The target is an acyl-CoA thioesterase from an unclassified Sphingobium.

Target sequence: MPFETITKVRFAHIDGASIVFYPRYFEMLNAAVEDWFALELGVDFRSMHTDRGLGVPTVQLSAEFIAPSTLGEDLTISLTPERVGRSSCTYSAVFAATGQDRLRATGTLVCMNLETQTSEPWPEDIRARMVGVLVPDM

Starting binder sequence: SHEDELAEARHRLWLENMQAMQKLQQERHKIIKKAFGLSDDDDDDDDGGKRKLSKEEYQKLMKQVWKKMEERQKKYEKEMAKLDQ

In silico complex, binder last:
Amino acid sequence: MPFETITKVRFAHIDGASIVFYPRYFEMLNAAVEDWFALELGVDFRSMHTDRGLGVPTVQLSAEFIAPSTLGEDLTISLTPERVGRSSCTYSAVFAATGQDRLRATGTLVCMNLETQTSEPWPEDIRARMVGVLVPDM
Amino acid sequence: SHEDELAEARHRLWLENMQAMQKLQQERHKIIKKAFGLSDDDDDDDDGGKRKLSKEEYQKLMKQVWKKMEERQKKYEKEMAKLDQ
């Protein structure tokens, strides 16, 4: 089962055309990734940053835009890890409301050493949890 | 009908704006990768340290991309407002 979280579309998210402004989707997606780490993988971003010296930036994102989202809607954001590399993770995400997909995305996260500012392998405990929730080969 | 034509026009403007914004977001991701020497492959080797951006260069490039996003959004909003006339 994919990891799911819900985000309400609020005034801060909408633009002058009364629909969600593109960068707000990226902010929502980043928050969903943080929640995924905390609630499913068992490692919140504060622990990653302060205890392990690691960051998890998004380095690639590609999206299919299906329909706009408007004020007051509840967006269900579903995250599915697709591939876990040595220092990366590729995932898919779906934003949906009222039984309709609004945006489908594929993103890539990288494990970054905050001191050296370079890619670093996932800690084995985190990698094992990521692998444990992978969708079987499709 | 006139309403169907307006709905199609609004959808095209929205899609064009979202696609333009995605390109700008991808520019930001390239800046992040360069600033921090990040690689999304599974190699142990990376050369990020050789081509890292200074803090000032990073901040300048990110501000420029954000400014482009703001300008693109204003263009989209003006075009959408014209359809409401």

All structures and binding effects described here were predicted by computation, and none were measured.

## Design 1: positions 22 and 38

The binder changes were glutamine 22 to glutamate and leucine 38 to arginine. Gln22, in the first helix, touched target Ser62, Ala63 and Phe65 and hydrogen-bonded to the Ala63 backbone. Leu38, in the loop, rested against target Met112. The predicted verdict was a large loss, so the starting design remained the running best. No reliable complex emerged, possibly because burying new charges was costly.

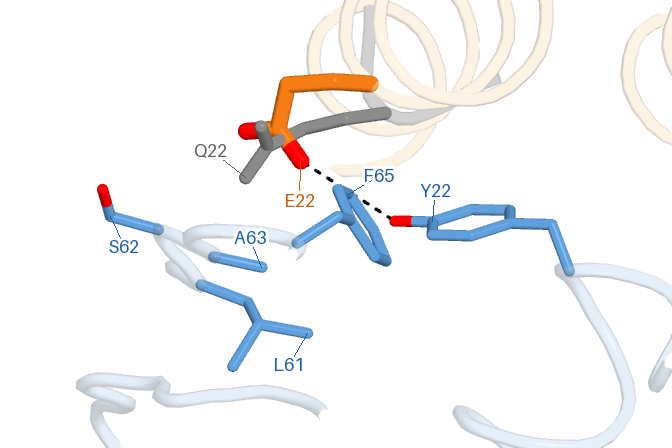
Glutamine 22 (gray) to glutamate (orange), with target Ser62, Ala63 and Phe65 (blue). These views use one predicted model apiece and draw its polar contacts as dashes; some don't hold up in repeat predictions, and the text doesn't count them.

## Design 2: positions 14 and 76

Tryptophan 14 and tyrosine 76 both changed to asparagine. Trp14 covered target Ile19 and Phe65 through Pro68, while Tyr76 reached Ile19 from the second helix. The pair likely disfavored complex formation strongly and was dropped. The binder could not be placed reliably. Small polar side chains presumably could not replace two rings on this hydrophobic patch.

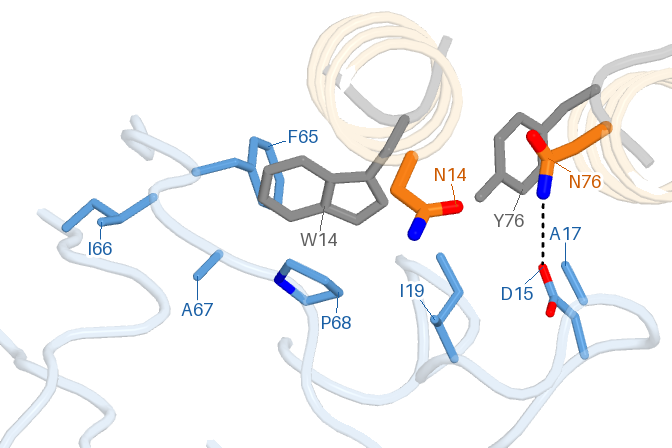
Tryptophan 14 and tyrosine 76 to asparagine, with target Ile19 and Phe65 through Pro68.

## Design 3: positions 15 and 42

Leucine 15 changed to phenylalanine and aspartate 42 to tyrosine. Leu15 contacted target Phe65, and the loop's Asp42 grazed the region around target Ser87. Predicted affinity stayed about flat, and neither change was kept. Tyr42 hydrogen-bonded to target Ser87 and met Val110, but Phe15 hardly reached Phe65, and binder Asp44 lost its salt bridge to target Arg86. Gains and losses may have cancelled.

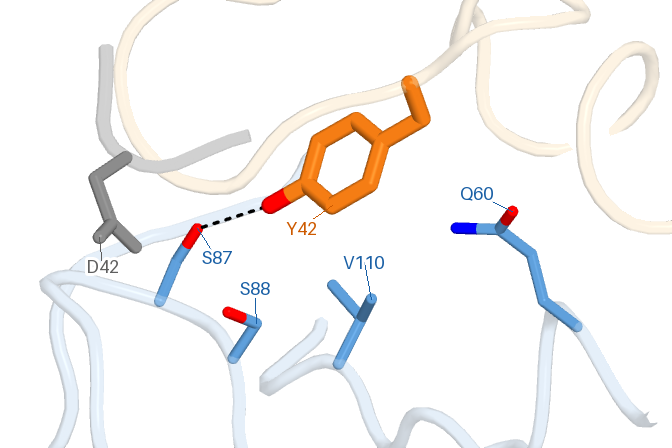
Aspartate 42 to tyrosine near target Ser87 and Val110, with the old binder superimposed on the new pose.

## Design 4: positions 26 and 39

Glutamine 26 changed to asparagine and serine 39 to alanine. Gln26 brushed target Leu61, and Ser39 had no lasting contact. In short, binding was likely unchanged, and the running best stood. Asn26 still brushed Leu61, while Ala39 skimmed target Ser87, Val110 and Ser119, probably too lightly to matter.

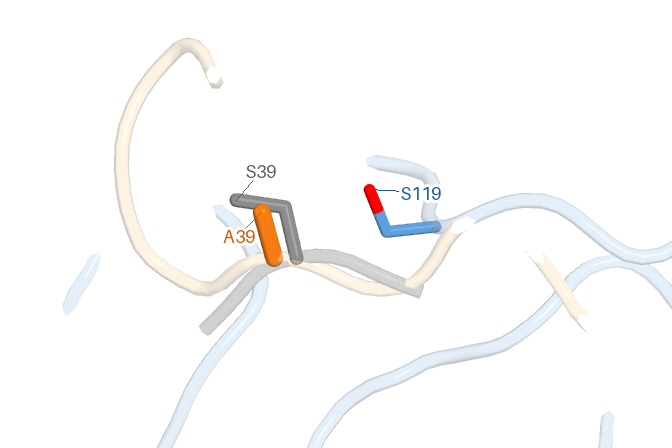
Serine 39 to alanine, with target Ser119.

## Design 5: positions 25 and 36

Glutamine 25 changed to leucine and phenylalanine 36 to tryptophan. Gln25 lay against target Tyr22 and Phe26, and Phe36 against target Met112 and Gln117. For this variant, predicted binding deteriorated, and it was set aside. Both new residues kept those partners, with Leu25 adding target Leu61 and Trp36 adding target Leu114. Binder Gln22 switched hydrogen-bond partners and Trp66 lost target Phe21, but the contacts offered no clear explanation.

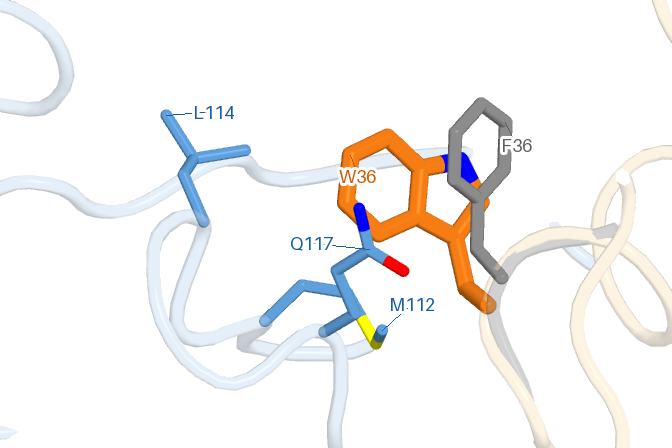
Phenylalanine 36 to tryptophan, with target Met112, Leu114 and Gln117.

## Design 6: positions 21 and 25

Methionine 21 changed to glutamine and glutamine 25 to histidine. One helical turn apart, both old residues touched target Tyr22, and Gln25 also touched target Phe26. Modelled binding under these changes improved, making this the running best. The new residues kept the same partners, and binder Gln19 gained target Phe65. Histidine's polar ring may have suited its aromatic neighbours, although neither change was tested alone.

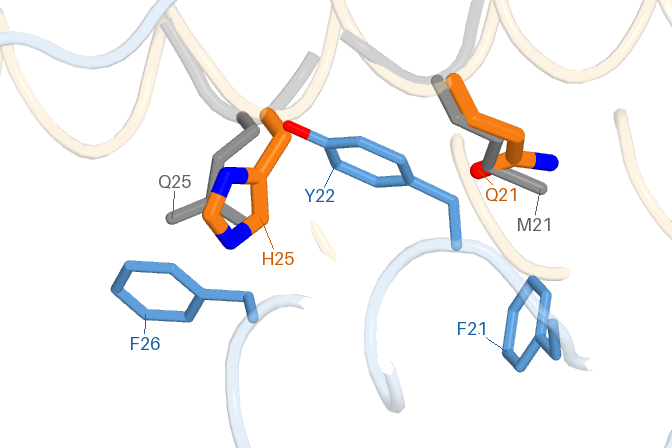
Methionine 21 to glutamine and glutamine 25 to histidine, with target Phe21, Tyr22 and Phe26.

## Design 7: positions 21 and 77

Glutamine 21 changed to valine and glutamate 77 to glutamine. Gln21 touched target Tyr22. Glu77, in the second helix, hydrogen-bonded to the target's Gly16 backbone, near the like-charged Asp15. The computed verdict was a large loss, and both were discarded. No dependable complex was obtained, despite the removal of a possible repulsion. Valine, being beta-branched, may have destabilized the helix, or glutamine may have replaced glutamate's bond poorly.

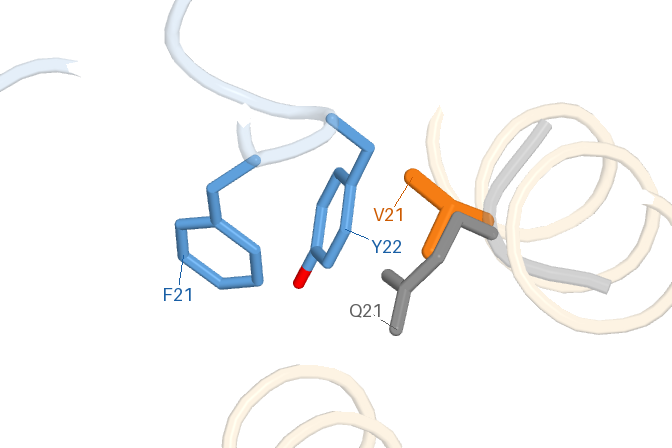
Glutamine 21 to valine, with target Phe21 and Tyr22.

## Design 8: positions 21 and 29

Glutamine 21 changed to methionine and histidine 29 to glutamate. Gln21 contacted target Tyr22. His29 contacted target Phe26 and Thr58 through Leu61, hydrogen-bonding to the Thr58 backbone. The pair was predicted to disfavor complex formation strongly and was not kept. Met21 added target Phe21. Glu29 lost Phe26 and Thr58 and bonded to the Leu61 backbone, which binder Gln26 no longer did. A carboxylate plausibly fitted badly beside target Val59 and Leu61.

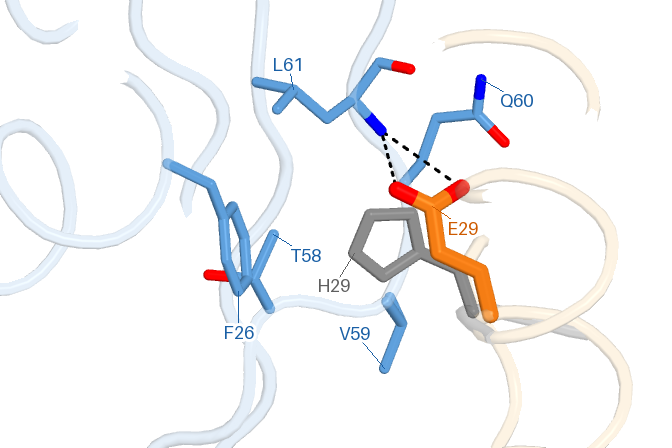
Histidine 29 to glutamate, with target Phe26 and Thr58 through Leu61.

## Design 9: positions 33 and 36

Late in the first helix, lysine 33 changed to arginine and phenylalanine 36 to glycine. Lys33 touched target Val59, and Phe36 touched target Met112 and Gln117. Predicted affinity went down, so design 6 remained the running best. Arg33 added a hydrogen bond to the Val59 backbone, but Gly36 only grazed target Gln117 and Thr118. Lost packing and glycine's flexibility probably outweighed that bond.

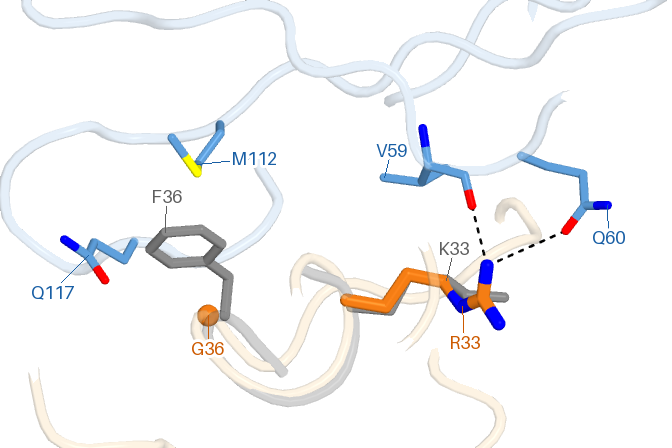
Lysine 33 to arginine and phenylalanine 36 to glycine, with target Val59, Met112 and Gln117.

## Design 10: positions 14 and 73

Tryptophan 14 changed to methionine and glutamine 73 to tyrosine. Trp14 spanned target Ile19 and Phe65 through Pro68. Gln73, in the second helix, hydrogen-bonded to target Asp15 and touched Phe21. In short, much worse binding was expected, and the pair was dropped. The binder's placement became uncertain. Losing the broad indole ring, the Asp15 bond or both could have been responsible.

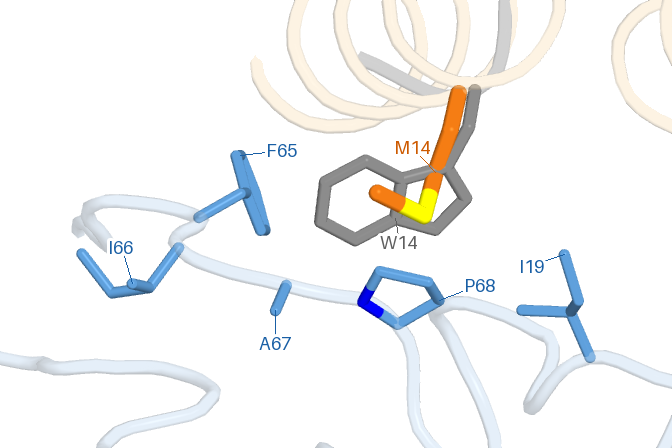
Tryptophan 14 to methionine near target Ile19 and Phe65 through Pro68, with the variant superimposed on the earlier pose.

## Design 11: positions 22 and 25

Glutamine 22 changed to tryptophan and histidine 25 to leucine. Gln22 sat among target Tyr22, Ser62, Ala63 and Phe65, and His25 against target Tyr22 and Phe26. For this variant, computed binding deteriorated sharply, leaving the running best in place. No trustworthy arrangement was found. Tryptophan may have been too bulky, though Leu25 had also featured in an earlier loss.

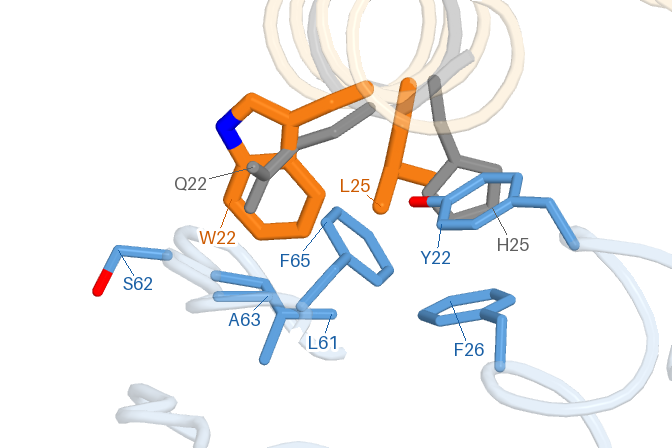
Glutamine 22 to tryptophan and histidine 25 to leucine, with target Tyr22, Phe26 and Phe65.

## Design 12: positions 25 and 33

Histidine 25 changed to glutamate and lysine 33 to arginine. His25 touched target Tyr22 and Phe26, and Lys33 touched target Val59. Predicted binding under these changes was impaired, and neither was retained. Glu25 kept both aromatic partners, while Arg33 hydrogen-bonded to target Gln60 and the Val59 backbone. Placing a negative charge against the rings was the likelier cost.

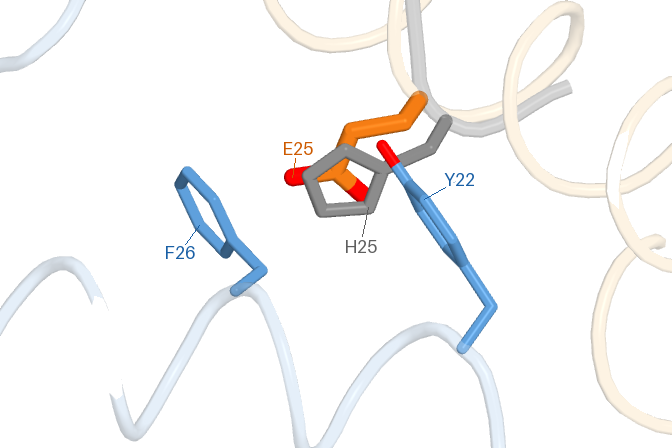
Histidine 25 to glutamate, with target Tyr22 and Phe26.

## Design 13: positions 22 and 29

Glutamine 22 and histidine 29 both changed to leucine. They lay along the target's Thr58 to Phe65 stretch, hydrogen-bonding to its backbone at Ala63 and Thr58, respectively. The predicted verdict was a gain, and this became the running best. Leu22 nestled among target Tyr22, Leu61, Ala63 and Phe65, and Leu29 against target Thr58 through Leu61. Binder His25 gained a hydrogen bond to target Tyr22. Hydrophobic packing apparently more than repaid the lost backbone bonds.

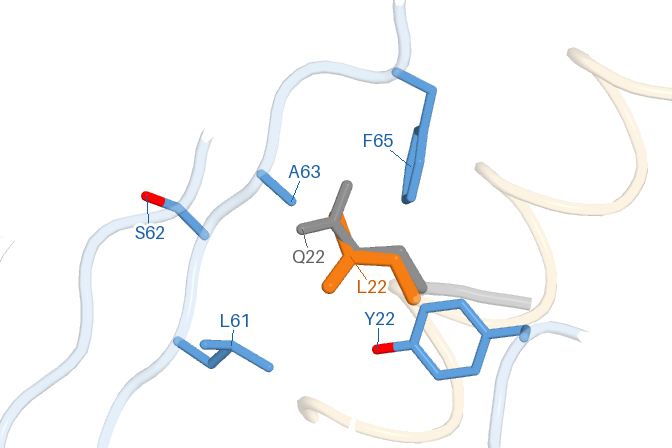
Glutamine 22 to leucine, with target Tyr22, Leu61, Ala63 and Phe65.

## Design 14: positions 33 and 76

Lysine 33 changed to arginine and tyrosine 76 to phenylalanine. Lys33 touched target Val59, and Tyr76 now touched target Ala17. The pair likely favored complex formation and was carried forward. Arg33 again bonded to the Val59 backbone, and Phe76 reached target Ile19 as well as Ala17. The added bond, the less polar ring or both may have helped.

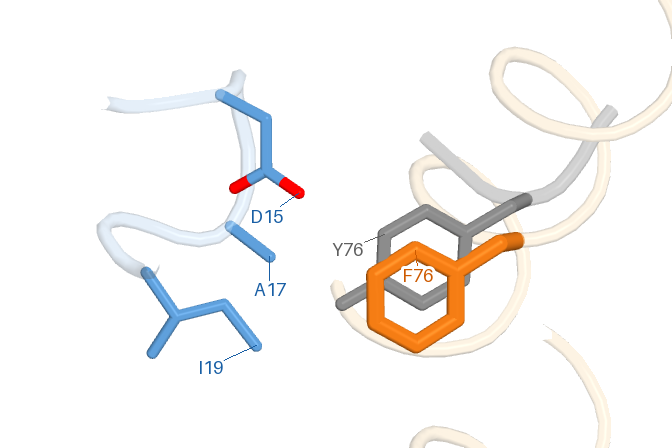
Tyrosine 76 to phenylalanine, with target Asp15, Ala17 and Ile19.

## Design 15: positions 39 and 41

In the loop, serine 39 changed to proline and aspartate 41 to leucine. Ser39 had no regular partner, and Asp41 brushed target Arg86. Predicted affinity was about flat, and the running best stood. Pro39 met target Val110 and Leu41 met target Gln60, while binder Leu38 lost target Thr118. These peripheral contacts perhaps counted for little.

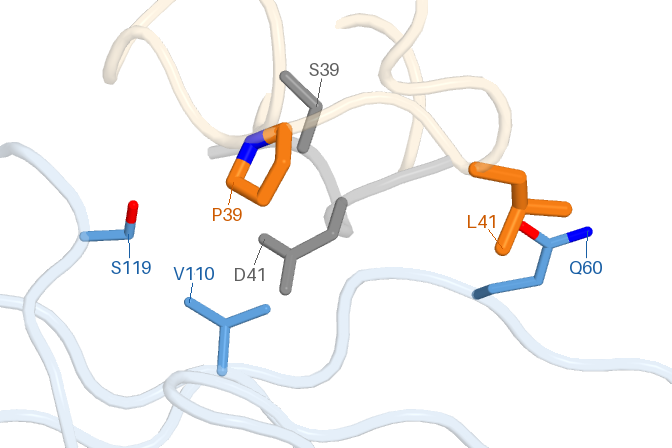
Serine 39 to proline and aspartate 41 to leucine near target Gln60 and Val110, with the old binder superimposed on the new pose.

## Design 16: positions 37 and 41

Glycine 37 changed to valine and aspartate 41 to leucine. The loop's Gly37 made no persistent contact, and Asp41 skimmed target Arg86. In short, no real difference in binding was predicted, and neither was kept. Val37 reached target Thr118 and Leu41 grazed target Val110, probably burying little surface.

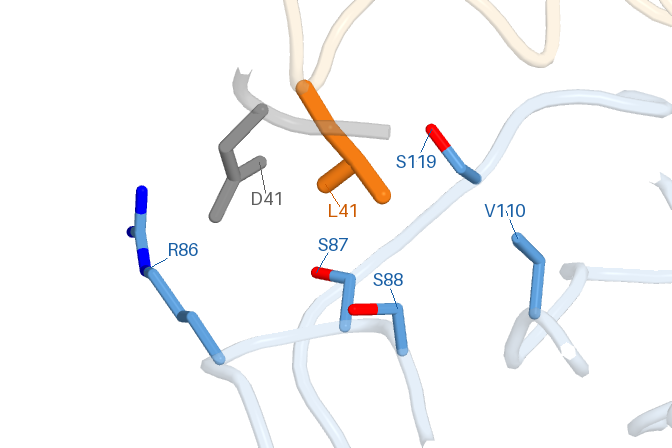
Aspartate 41 to leucine, with target Arg86, Ser87 and Val110.

## What the predictions favored

Design 14 was the overall best, predicted to bind far better than the start in a confidently modelled complex. It carried Gln21, Leu22, His25, Leu29, Arg33 and Phe76.

Final binder sequence: SHEDELAEARHRLWLENMQAQLKLHQERLKIIRKAFGLSDDDDDDDDGGKRKLSKEEYQKLMKQVWKKMEERQKKFEKEMAKLDQ

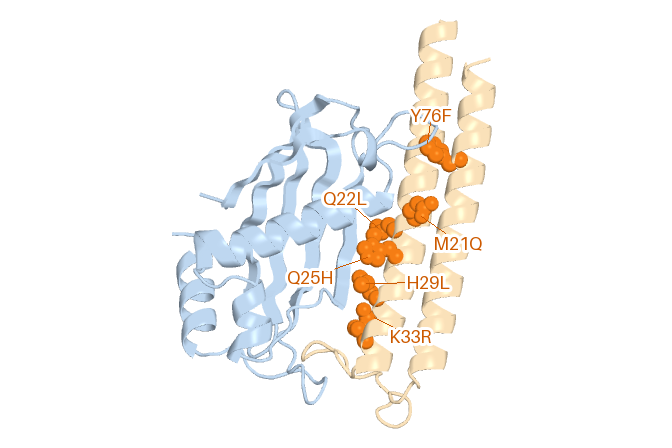
The final complex, with the target pale blue, the binder pale orange and side chains differing from the start as orange spheres.

Because changes came in pairs, preferences at single positions remained inferences. The binder's first helix carried most of the interface. There the predictions favored a broad aromatic at 14 over target Ile19 and Phe65 through Pro68, beside the binder's unchanged Met18. They also favored medium-sized hydrophobic residues at 22 and 29 along the target's strand, and polar Gln21 and His25 against target Tyr22. Arginine at 33 could bond to the target's Val59 backbone, though it did not rescue unfavorable pairings, and phenylalanine remained preferred at 36.

On the second helix, the favored design placed a nonpolar ring at 76 against target Ala17 and Ile19, and kept the hydrogen bonds from Gln73 and Glu77 to target Asp15 and Gly16. In the loop it retained hydrophobic Leu38, while added contacts at 37, 39, 41 and 42 brought no evident benefit.

The predictions argued against glutamate at binder positions 22, 25 or 29, tryptophan at 22 or 36, leucine at 25, and giving up the rings at 14, 36 or 76.